# Mutating an antibody Fv against a CheW-like domain

The target is a bacterial CheW-like domain-containing protein: MVDNKNEVAQDTPQEEKETEEIQQFIGIQLNNEIYGIPVEKIKTIVKPLRITSIPGTSPHIMGLMNLHGEILCVVDVRILLNMGKSVPTDNSRVVVIKTAEGPVGIFCDEVIDIYDIKEKNIEATLLTLSAEISAYIQGQIQVESGLMGILDIEKLLFKQEK

The starting Fv, numbered sequentially along its heavy (H:) and light (L:) chains, is: VH: QVQLVESGPALVKPTQTLTLTCSFSGFSLSDYGMFVSWIRQPPGKALEWLALISYDDGKSYSSSLKTRLTISKDTSKSQVVLTMTNMDPVDTATYYCARVLEDDDTRALYIDLWGRGTLVTVSS VL: QPVLTQPPSASGTPGQRVTISCSGSSSNIGNYYVSWYQQVPGTAPKLLIYGNSNRPSGVPDRFSGSKSATSASLAISGLQSEDEADYYCAARQLSPRPSLVFGGGTKLTVL

Predicted complex (target, then binder):
Amino acid sequence: MVDNKNEVAQDTPQEEKETEEIQQFIGIQLNNEIYGIPVEKIKTIVKPLRITSIPGTSPHIMGLMNLHGEILCVVDVRILLNMGKSVPTDNSRVVVIKTAEGPVGIFCDEVIDIYDIKEKNIEATLLTLSAEISAYIQGQIQVESGLMGILDIEKLLFKQEK
Amino acid sequence: QVQLVESGPALVKPTQTLTLTCSFSGFSLSDYGMFVSWIRQPPGKALEWLALISYDDGKSYSSSLKTRLTISKDTSKSQVVLTMTNMDPVDTATYYCARVLEDDDTRALYIDLWGRGTLVTVSS
Amino acid sequence: QPVLTQPPSASGTPGQRVTISCSGSSSNIGNYYVSWYQQVPGTAPKLLIYGNSNRPSGVPDRFSGSKSATSASLAISGLQSEDEADYYCAARQLSPRPSLVFGGGTKLTVL
Repeated sequence: MVDNKNEVAQDTPQEEKETEEIQQFIGIQLNNEIYGIPVEKIKTIVKPLRITSIPGTSPHIMGLMNLHGEILCVVDVRILLNMGKSVPTDNSRVVVIKTAEGPVGIFCDEVIDIYDIKEKNIEATLLTLSAEISAYIQGQIQVESGLMGILDIEKLLFKQEK
Repeated sequence: QVQLVESGPALVKPTQTLTLTCSFSGFSLSDYGMFVSWIRQPPGKALEWLALISYDDGKSYSSSLKTRLTISKDTSKSQVVLTMTNMDPVDTATYYCARVLEDDDTRALYIDLWGRGTLVTVSS
Repeated sequence: QPVLTQPPSASGTPGQRVTISCSGSSSNIGNYYVSWYQQVPGTAPKLLIYGNSNRPSGVPDRFSGSKSATSASLAISGLQSEDEADYYCAARQLSPRPSLVFGGGTKLTVL
């Protein structure tokens, strides 16, 4: 008579999980191209607030943004990818990235959608990308809005030198 | 004393536009971290989120219904208005106005107070 | 179809412990705290749990919540007849603009 529903079926896919595993990505637009960021790397997505520039910082550092009491650095990833400076619009968003050193905002032209991707459908990067951009792309996938390059966002944010 | 009250109940004909007003008191929608949301529940069915409007006038809509929904606020009157176009009998439901708060730590959202709900019936 | 998955029903006898699961994804429960709502038939829902495990004033301590990875659980210990209700989980959805997603609800029957 005791109905203990602790027997919740936790039948997780065990042996075949790589071929059937679903990863979620947020698609961002940079200069008319779509890039994916793994959802687990993202803390949140917000509209840009006032960004206060910091004198003497590298060009890709847009400044500091006060996210309702939390101060975070905002980075122009278009500059990091040699795509020219970001131009703010009503569609612009800041994607807040989780990092070991605290959250970092990346300035995006637009956030397109969230995508559920089977891992097996991720292909190696095509040769149409420049060598500079290819260094930060882990793979690519065809989505309904175009070809999406999967960014290695931590490599991009923390590998700047020269 | 914090409360929210939906206008209605309402009877509308198919294709007509529904307008619902949420009148609230005890807080200001200009206060940081305050949101108002509309949620509906068809008879005997689950809750369905419709729209949300924030203290800084940001607006968001259910993706399946966004072409039919408009949310707005009048902070001086402590009101939020939802407009839904092209009503259909399947839109018959109880519509709720709710206050939503944002958690500072994760930016999670949760509803701390619900209105009583208002029945909207779409005739055939 | 609801974005968060709950069992459609659950049951228990008075005094027992019942759990209700809520399954989501990285973009909602994996990223944001979960809240739970109790809806007695014929009434509006009310907040039961927020921040995964916090009870608002007036909610008995026999209600508890937890989260692991992309799943959440509501536990009701010392089950009472007045606990018979519908229970919904909810979370923020990671998206271009703030939005909410709900579970499909669980009807709890006290036998």

All structures and changes in binding described here are computed predictions, and none has been confirmed by measurement.

1. How does H:D104E + H:R107D + L:S26T change affinity for the target? Prediction: it probably raises it, and this variant becomes the running best. H:Arg107 in CDR-H3 only grazes target Thr44, Leu67 and His68, whereas the shorter, acidic H:Asp107 rests against Thr44 and hydrogen bonds to both Thr44 and His68. H:Glu104 just reaches His68, and L:Thr26 in CDR-L1 settles against target Val39, although L:Ser25 loses its hydrogen bond to target Gln24. The bonds from H:Asp107 are a plausible source of the gain, but the three mutations are not tested separately.

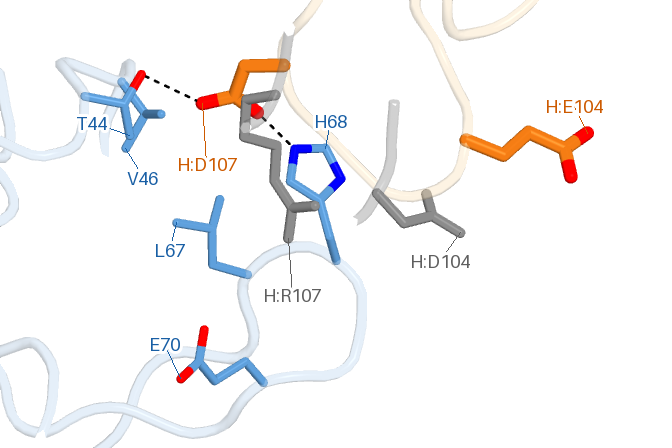
H:R107D and H:D104E near target Thr44, Leu67 and His68, with old side chains gray, new ones orange and target residues blue. These views use one predicted model apiece and draw its polar contacts as dashes; the discussion ignores those that don't recur across predictions.

2. In what way does H:D105Y + L:T26E + L:L94Q alter the interaction? Prediction: it is greatly diminished, and the variant cannot be placed reliably on the target. In the running best, L:Leu94 in CDR-L3 nestles among target Ile26, Val39, Ile42, Thr44 and Ile45. A polar amide would suit that mostly hydrophobic patch poorly, though L:Glu26 also brings a charge to a position beside Val39. H:Asp105 has no lasting contact to lose.

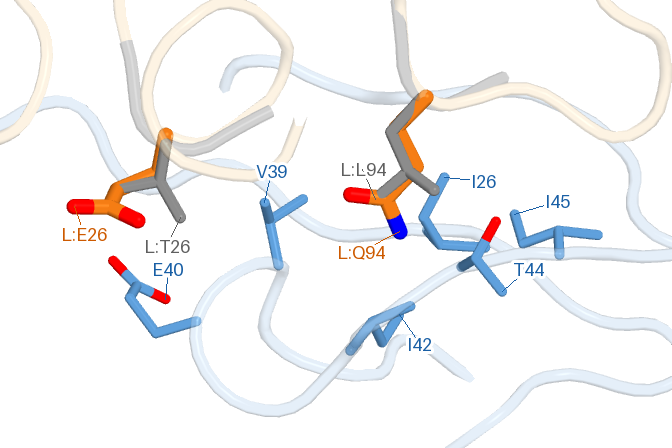
L:L94Q and L:T26E laid onto the earlier design's pose, near target Ile26, Val39, Ile42 and Ile45.

3. Does L:T26N + L:N31Y weaken the interaction? Prediction: yes, severely, leaving no trustworthy model of the complex. L:Asn31 in CDR-L1 hydrogen bonds to target Lys98 and the backbone of Ile42, and a bulky tyrosine is unlikely to reproduce that geometry. Replacing L:Thr26, which leans on Val39, may add to the cost.

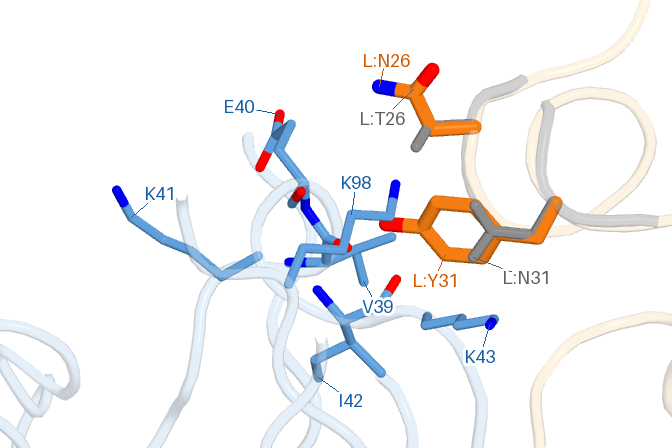
L:N31Y and L:T26N laid onto the earlier design's pose, near target Val39, Ile42 and Lys98.

4. Is the L:R97K variant worse at binding than the running best? Prediction: no, it is far better, and it becomes the running best. Both arginine and lysine put a positive charge near target Arg93, so the local contact does not explain the gain. The differences lie elsewhere: H:Glu102 and the backbone of H:Thr106 engage target His68, and L:Asn31 meets target Lys43. Meanwhile H:Asp107 lets go of His68, L:Thr26 of Val39 and the L:Pro96 backbone of Arg93. Lysine may allow the loops to seat more favorably.

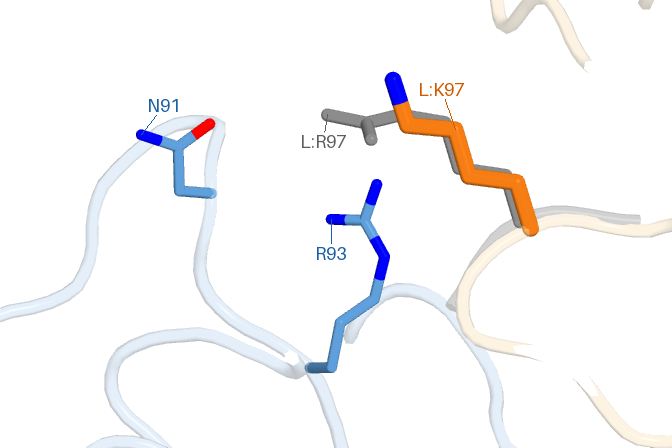
L:R97K beside target Asn91 and Arg93.

5. If H:T106V + L:Y32N + L:L94Y were adopted, would it be worth keeping? Prediction: no, binding declines sharply, and the binder's position becomes uncertain. L:Tyr32 in CDR-L1 lies against target Thr44 and hydrogen bonds to it, while asparagine offers much less surface. Tyrosine may also be too large for the hydrophobic site of L:Leu94. H:Thr106 bonds to His68 through its backbone, which valine could in principle preserve.

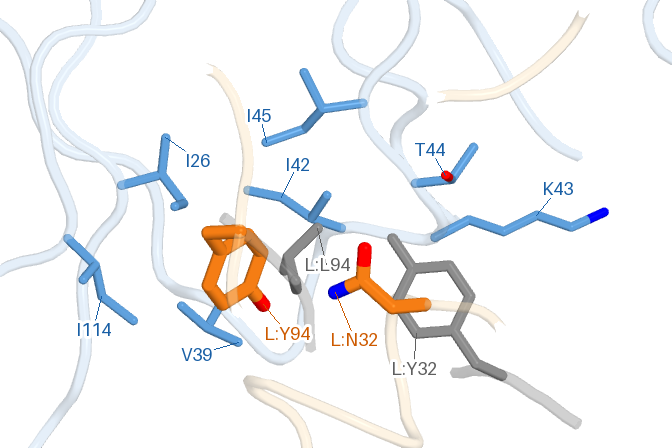
L:L94Y and L:Y32N with target Ile26, Val39, Ile42, Thr44 and Ile45.

6. How does H:D105E + L:Y32E + L:R92L change affinity? Prediction: it probably lowers it a great deal, and no dependable pose emerges. L:Arg92 in CDR-L3 hydrogen bonds to the backbone of target Ile45, which a leucine side chain cannot do, and L:Glu32 removes the ring that covers Thr44. Either loss could matter more than lengthening H:Asp105, which only brushes His68.

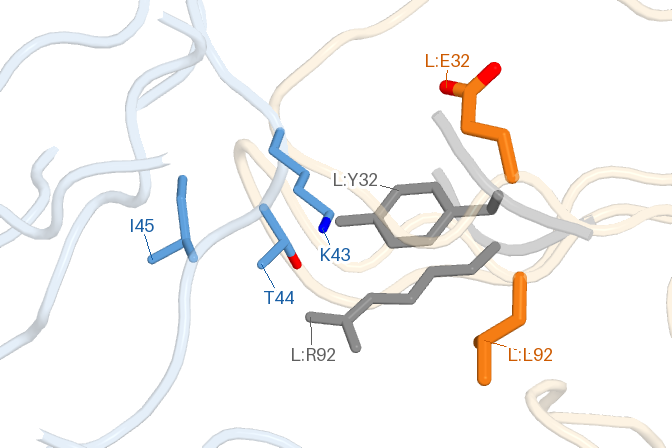
L:Y32E and L:R92L laid onto the earlier design's pose, beside target Lys43, Thr44 and Ile45.

7. What does L:N31A + L:L94Q do to the interaction? Prediction: it is strongly diminished, and the modelled complex is unreliable. Alanine lacks the amide with which L:Asn31 bonds to target Ile42 and Lys98, and glutamine again puts a polar group in the hydrophobic seat of L:Leu94. Their separate costs are unknown.

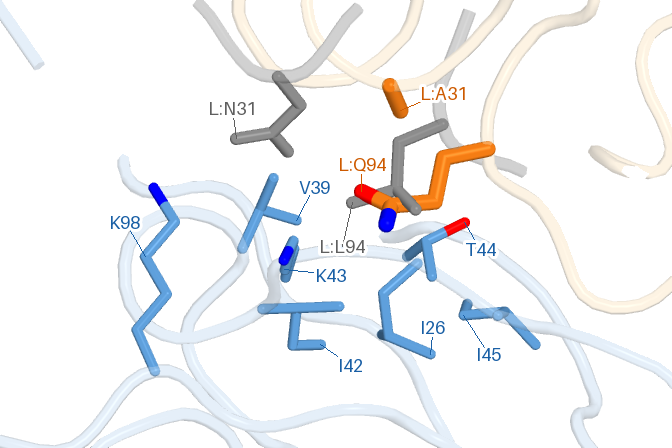
L:L94Q and L:N31A with target Ile26, Val39, Ile42, Ile45 and Lys98.

8. Does L:Y32S weaken the interaction? Prediction: yes, by a wide margin. Serine keeps a hydroxyl but is too short to hold target Thr44, so both the hydrogen bond and the packing of L:Tyr32 disappear. H:Glu102 and H:Thr106 also release His68, and contacts recovered by H:Asp107, L:Thr26 and L:Ser27 apparently do not compensate. This single mutation shows that the position matters in its own right.

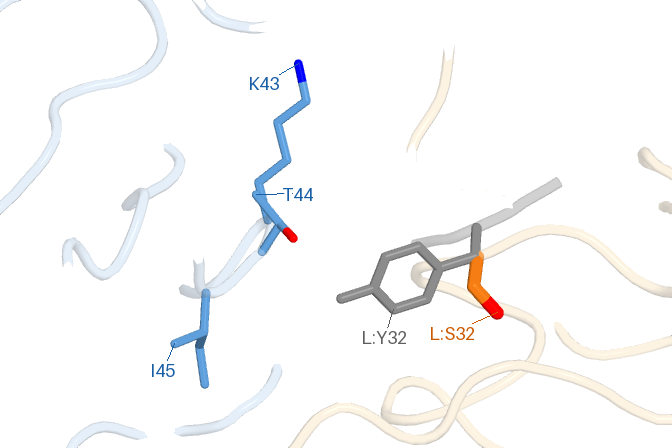
L:Y32S beside target Lys43, Thr44 and Ile45.

9. Is H:D56Y + H:E104D + L:P96G worse at binding than the running best? Prediction: yes, it is worse. H:Asp56 in CDR-H2 forms a salt bridge with target Lys47, which tyrosine replaces with uncharged contact. L:Gly96 gains a backbone hydrogen bond to Arg93 but gives up proline's fit against target Val111 and Asp113, and probably loosens CDR-L3. Either trade could be responsible, while H:Asp104 skims His68 much as glutamate does.

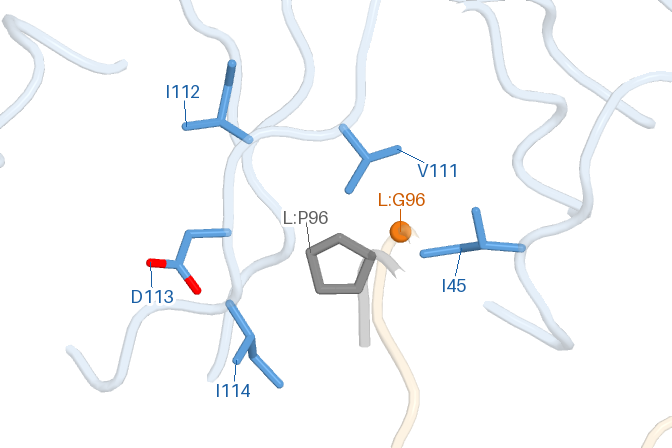
L:P96G near target Ile45, Val111 and Asp113.

10. Would H:T106E + L:L94Y + L:P96I be worth keeping for binding? Prediction: no, binding falls steeply, with no credible placement on the target. Tyrosine may crowd the site that L:Leu94 fills, and isoleucine, although hydrophobic, lacks the backbone constraint of L:Pro96. A new charge also arrives where H:Thr106 meets His68, so no one mutation can be blamed.

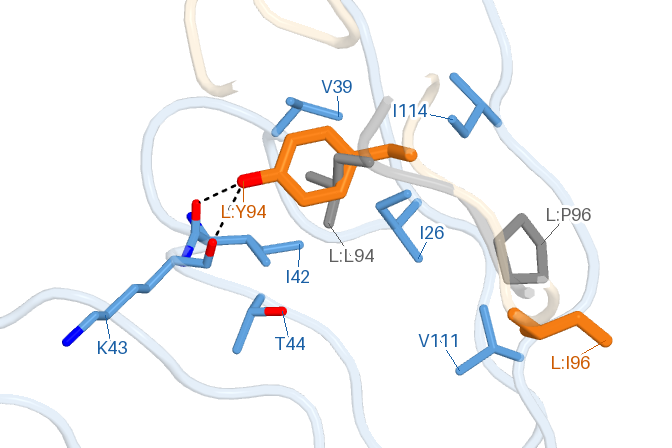
L:L94Y and L:P96I with target Ile26, Val39, Ile42, Val111 and Ile114.

11. How does H:D107N + L:L94E change affinity? Prediction: it probably lowers it greatly, and the pose is left unresolved. Burying glutamate among the target isoleucines and valine around L:Leu94 should be costly. Asparagine could still hydrogen bond to Thr44 as H:Asp107 does, making L:L94E the likelier cause, though that is an inference.

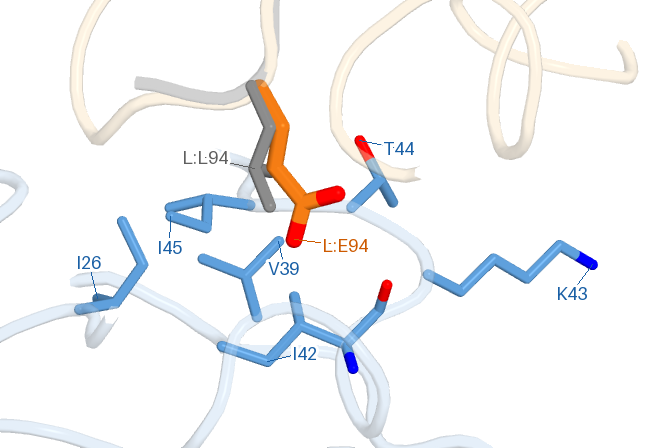
L:L94E laid onto the earlier design's pose, among target Ile26, Val39, Ile42 and Ile45.

12. In what way does L:K97V alter the interaction? Prediction: it is diminished. Valine removes the like charge beside target Arg93, which might seem helpful, but makes no lasting contact of its own. H:Glu102 loses a hydrogen bond to His68 and L:Asn31 slips off Lys43, while H:Asp107, L:Thr26 and L:Ser27 regain contacts. This partly reverses the shift seen with lysine, suggesting that the position acts through loop seating more than through repulsion.

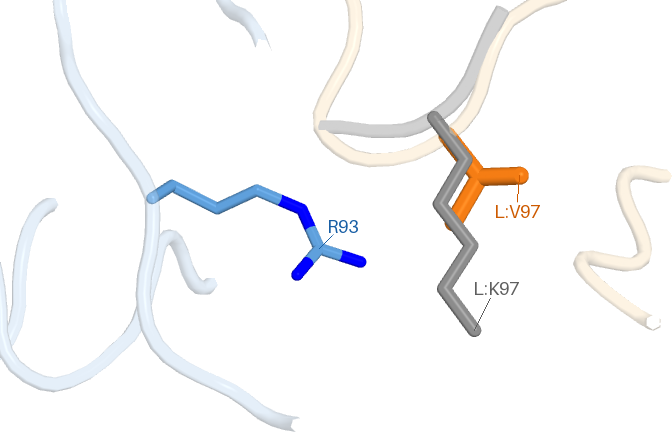
L:K97V beside target Arg93.

13. Does L:S95M weaken the interaction? Prediction: yes, drastically. L:Ser95, between L:Leu94 and L:Pro96, only lightly touches target Ile45, whereas methionine reaches out to lie against target Ile114. That added hydrophobic contact does not explain the loss. One possibility is that this part of CDR-L3 accommodates a larger side chain poorly.

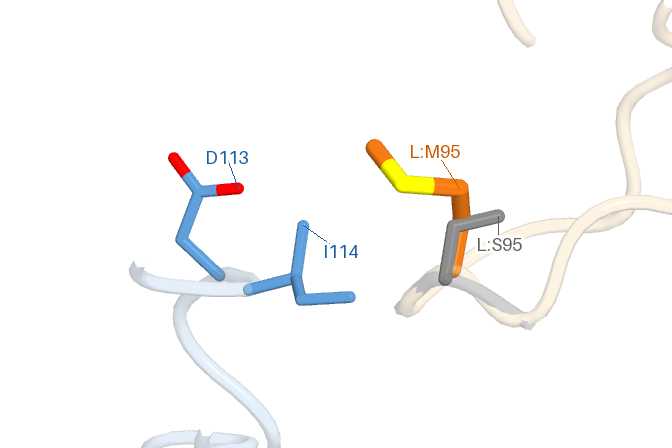
L:S95M near target Asp113 and Ile114.

14. Is L:N52D + L:K97W worse at binding than the running best? Prediction: yes, far worse, and its docking is too uncertain to interpret. L:Asn52 in CDR-L2 has no regular contact with the target. Tryptophan in place of the flexible L:Lys97, near target Arg93, could disturb CDR-L3, but an indirect effect of the new aspartate cannot be excluded.

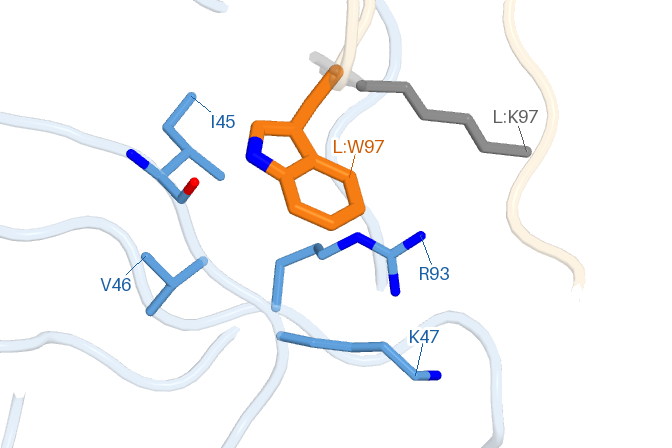
L:K97W near target Ile45, Val46, Lys47 and Arg93.

15. If H:G58D + L:S95G were adopted, would it be worth keeping? Prediction: yes, binding improves, and this variant becomes the running best. H:Gly58 in CDR-H2 makes no sustained contact, but H:Asp58 forms salt bridges with target Lys47 and Arg93, a natural match for that basic patch. Nearby, H:Asp56 adds a backbone hydrogen bond to Lys47, and in CDR-L1, L:Ser27 bonds to Gln24 again. L:Gly95 just grazes Ile26 and Ile45. The salt bridges are an appealing explanation, though the glycine may contribute too.

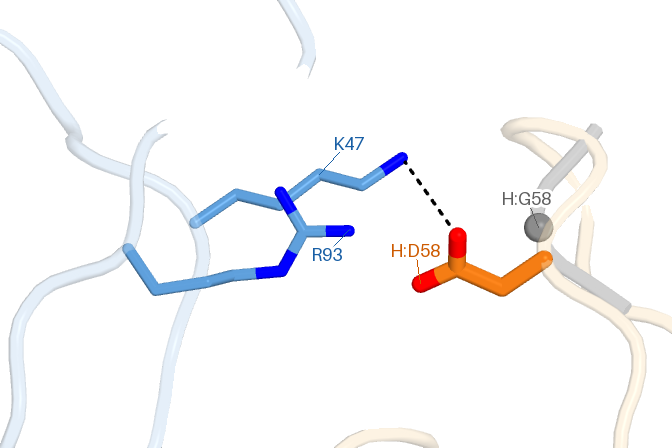
H:G58D beside target Lys47 and Arg93.

16. How does L:G95V change affinity? Prediction: it probably lowers it substantially. Valine makes only glancing contact with target Ile45 and Ile114. Elsewhere, H:Asp56 loses its packing and backbone bond with Lys47, and L:Asn31 its bond to Lys98, although H:Asp107 closes against His68. Together with the methionine result, this suggests that bulk here unsettles the interface.

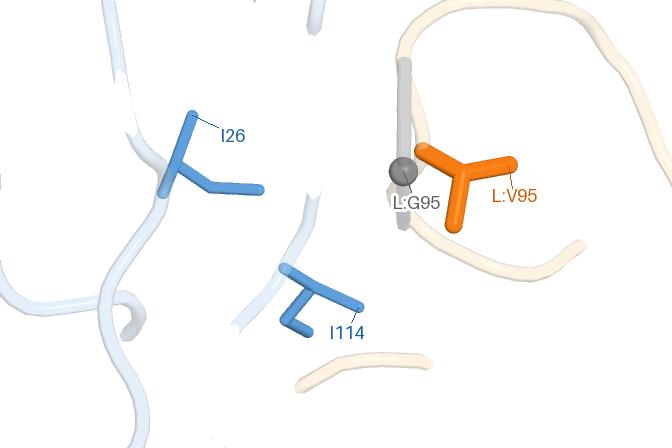
L:G95V near target Ile26 and Ile114.

17. What does L:Y32F do to the interaction? Prediction: it leaves it essentially unaltered, so the running best keeps its tyrosine. Phenylalanine loses the hydrogen bond to target Thr44 but still lies against that residue. Since serine is predicted to be far worse here, the ring appears to matter much more than the hydroxyl.

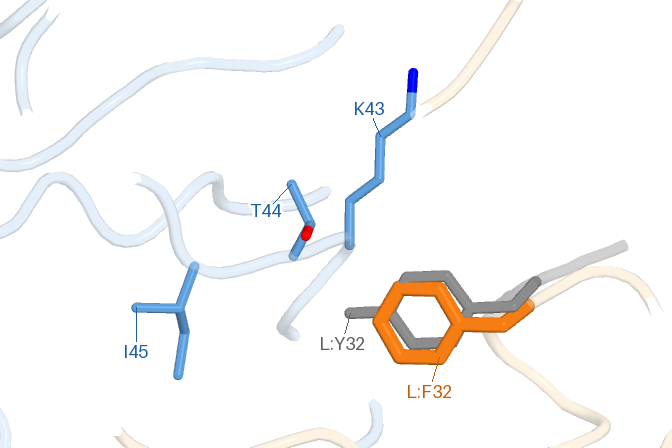
L:Y32F beside target Lys43, Thr44 and Ile45.

The best design overall is variant 15, which carries H:G58D + H:D104E + H:R107D + L:S26T + L:S95G + L:R97K. It has a confidently modelled interface and is predicted to bind far better than the start.

Its sequence is: VH: QVQLVESGPALVKPTQTLTLTCSFSGFSLSDYGMFVSWIRQPPGKALEWLALISYDDDKSYSSSLKTRLTISKDTSKSQVVLTMTNMDPVDTATYYCARVLEDEDTDALYIDLWGRGTLVTVSS VL: QPVLTQPPSASGTPGQRVTISCSGSTSNIGNYYVSWYQQVPGTAPKLLIYGNSNRPSGVPDRFSGSKSATSASLAISGLQSEDEADYYCAARQLGPKPSLVFGGGTKLTVL

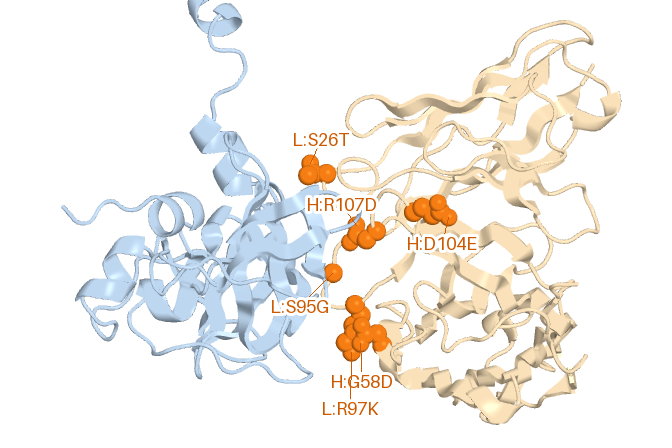
The final complex, with the target pale blue, the binder pale orange and side chains that differ from the start as orange spheres.

Against this target, the predictions favor a snug light-chain fit. L:Leu94 fills the patch around target Ile26, Val39, Ile42 and Ile45, and every variant replacing it fares far worse, although each also carries other mutations. Target Thr44 wants an aromatic ring from L:Tyr32 or L:Phe32. With less direct evidence, the models also favor keeping L:Asn31 for its bonds to target Ile42 and Lys98, L:Arg92 for the Ile45 backbone, and L:Pro96 against Val111 and Asp113.

On the heavy chain, the predictions favor acidic side chains: H:Asp56 and H:Asp58 for the basic patch at target Lys47 and Arg93, and H:Asp107 for Thr44, with the surrounding CDR-H3 residues holding His68.

Finally, they favor a very small residue, as in L:Gly95, and L:Lys97 over arginine or valine despite the neighboring positive charge. The changes to avoid are added bulk at L:Gly95, loss of the ring at L:Tyr32 and, probably, polar or oversized replacements for L:Leu94.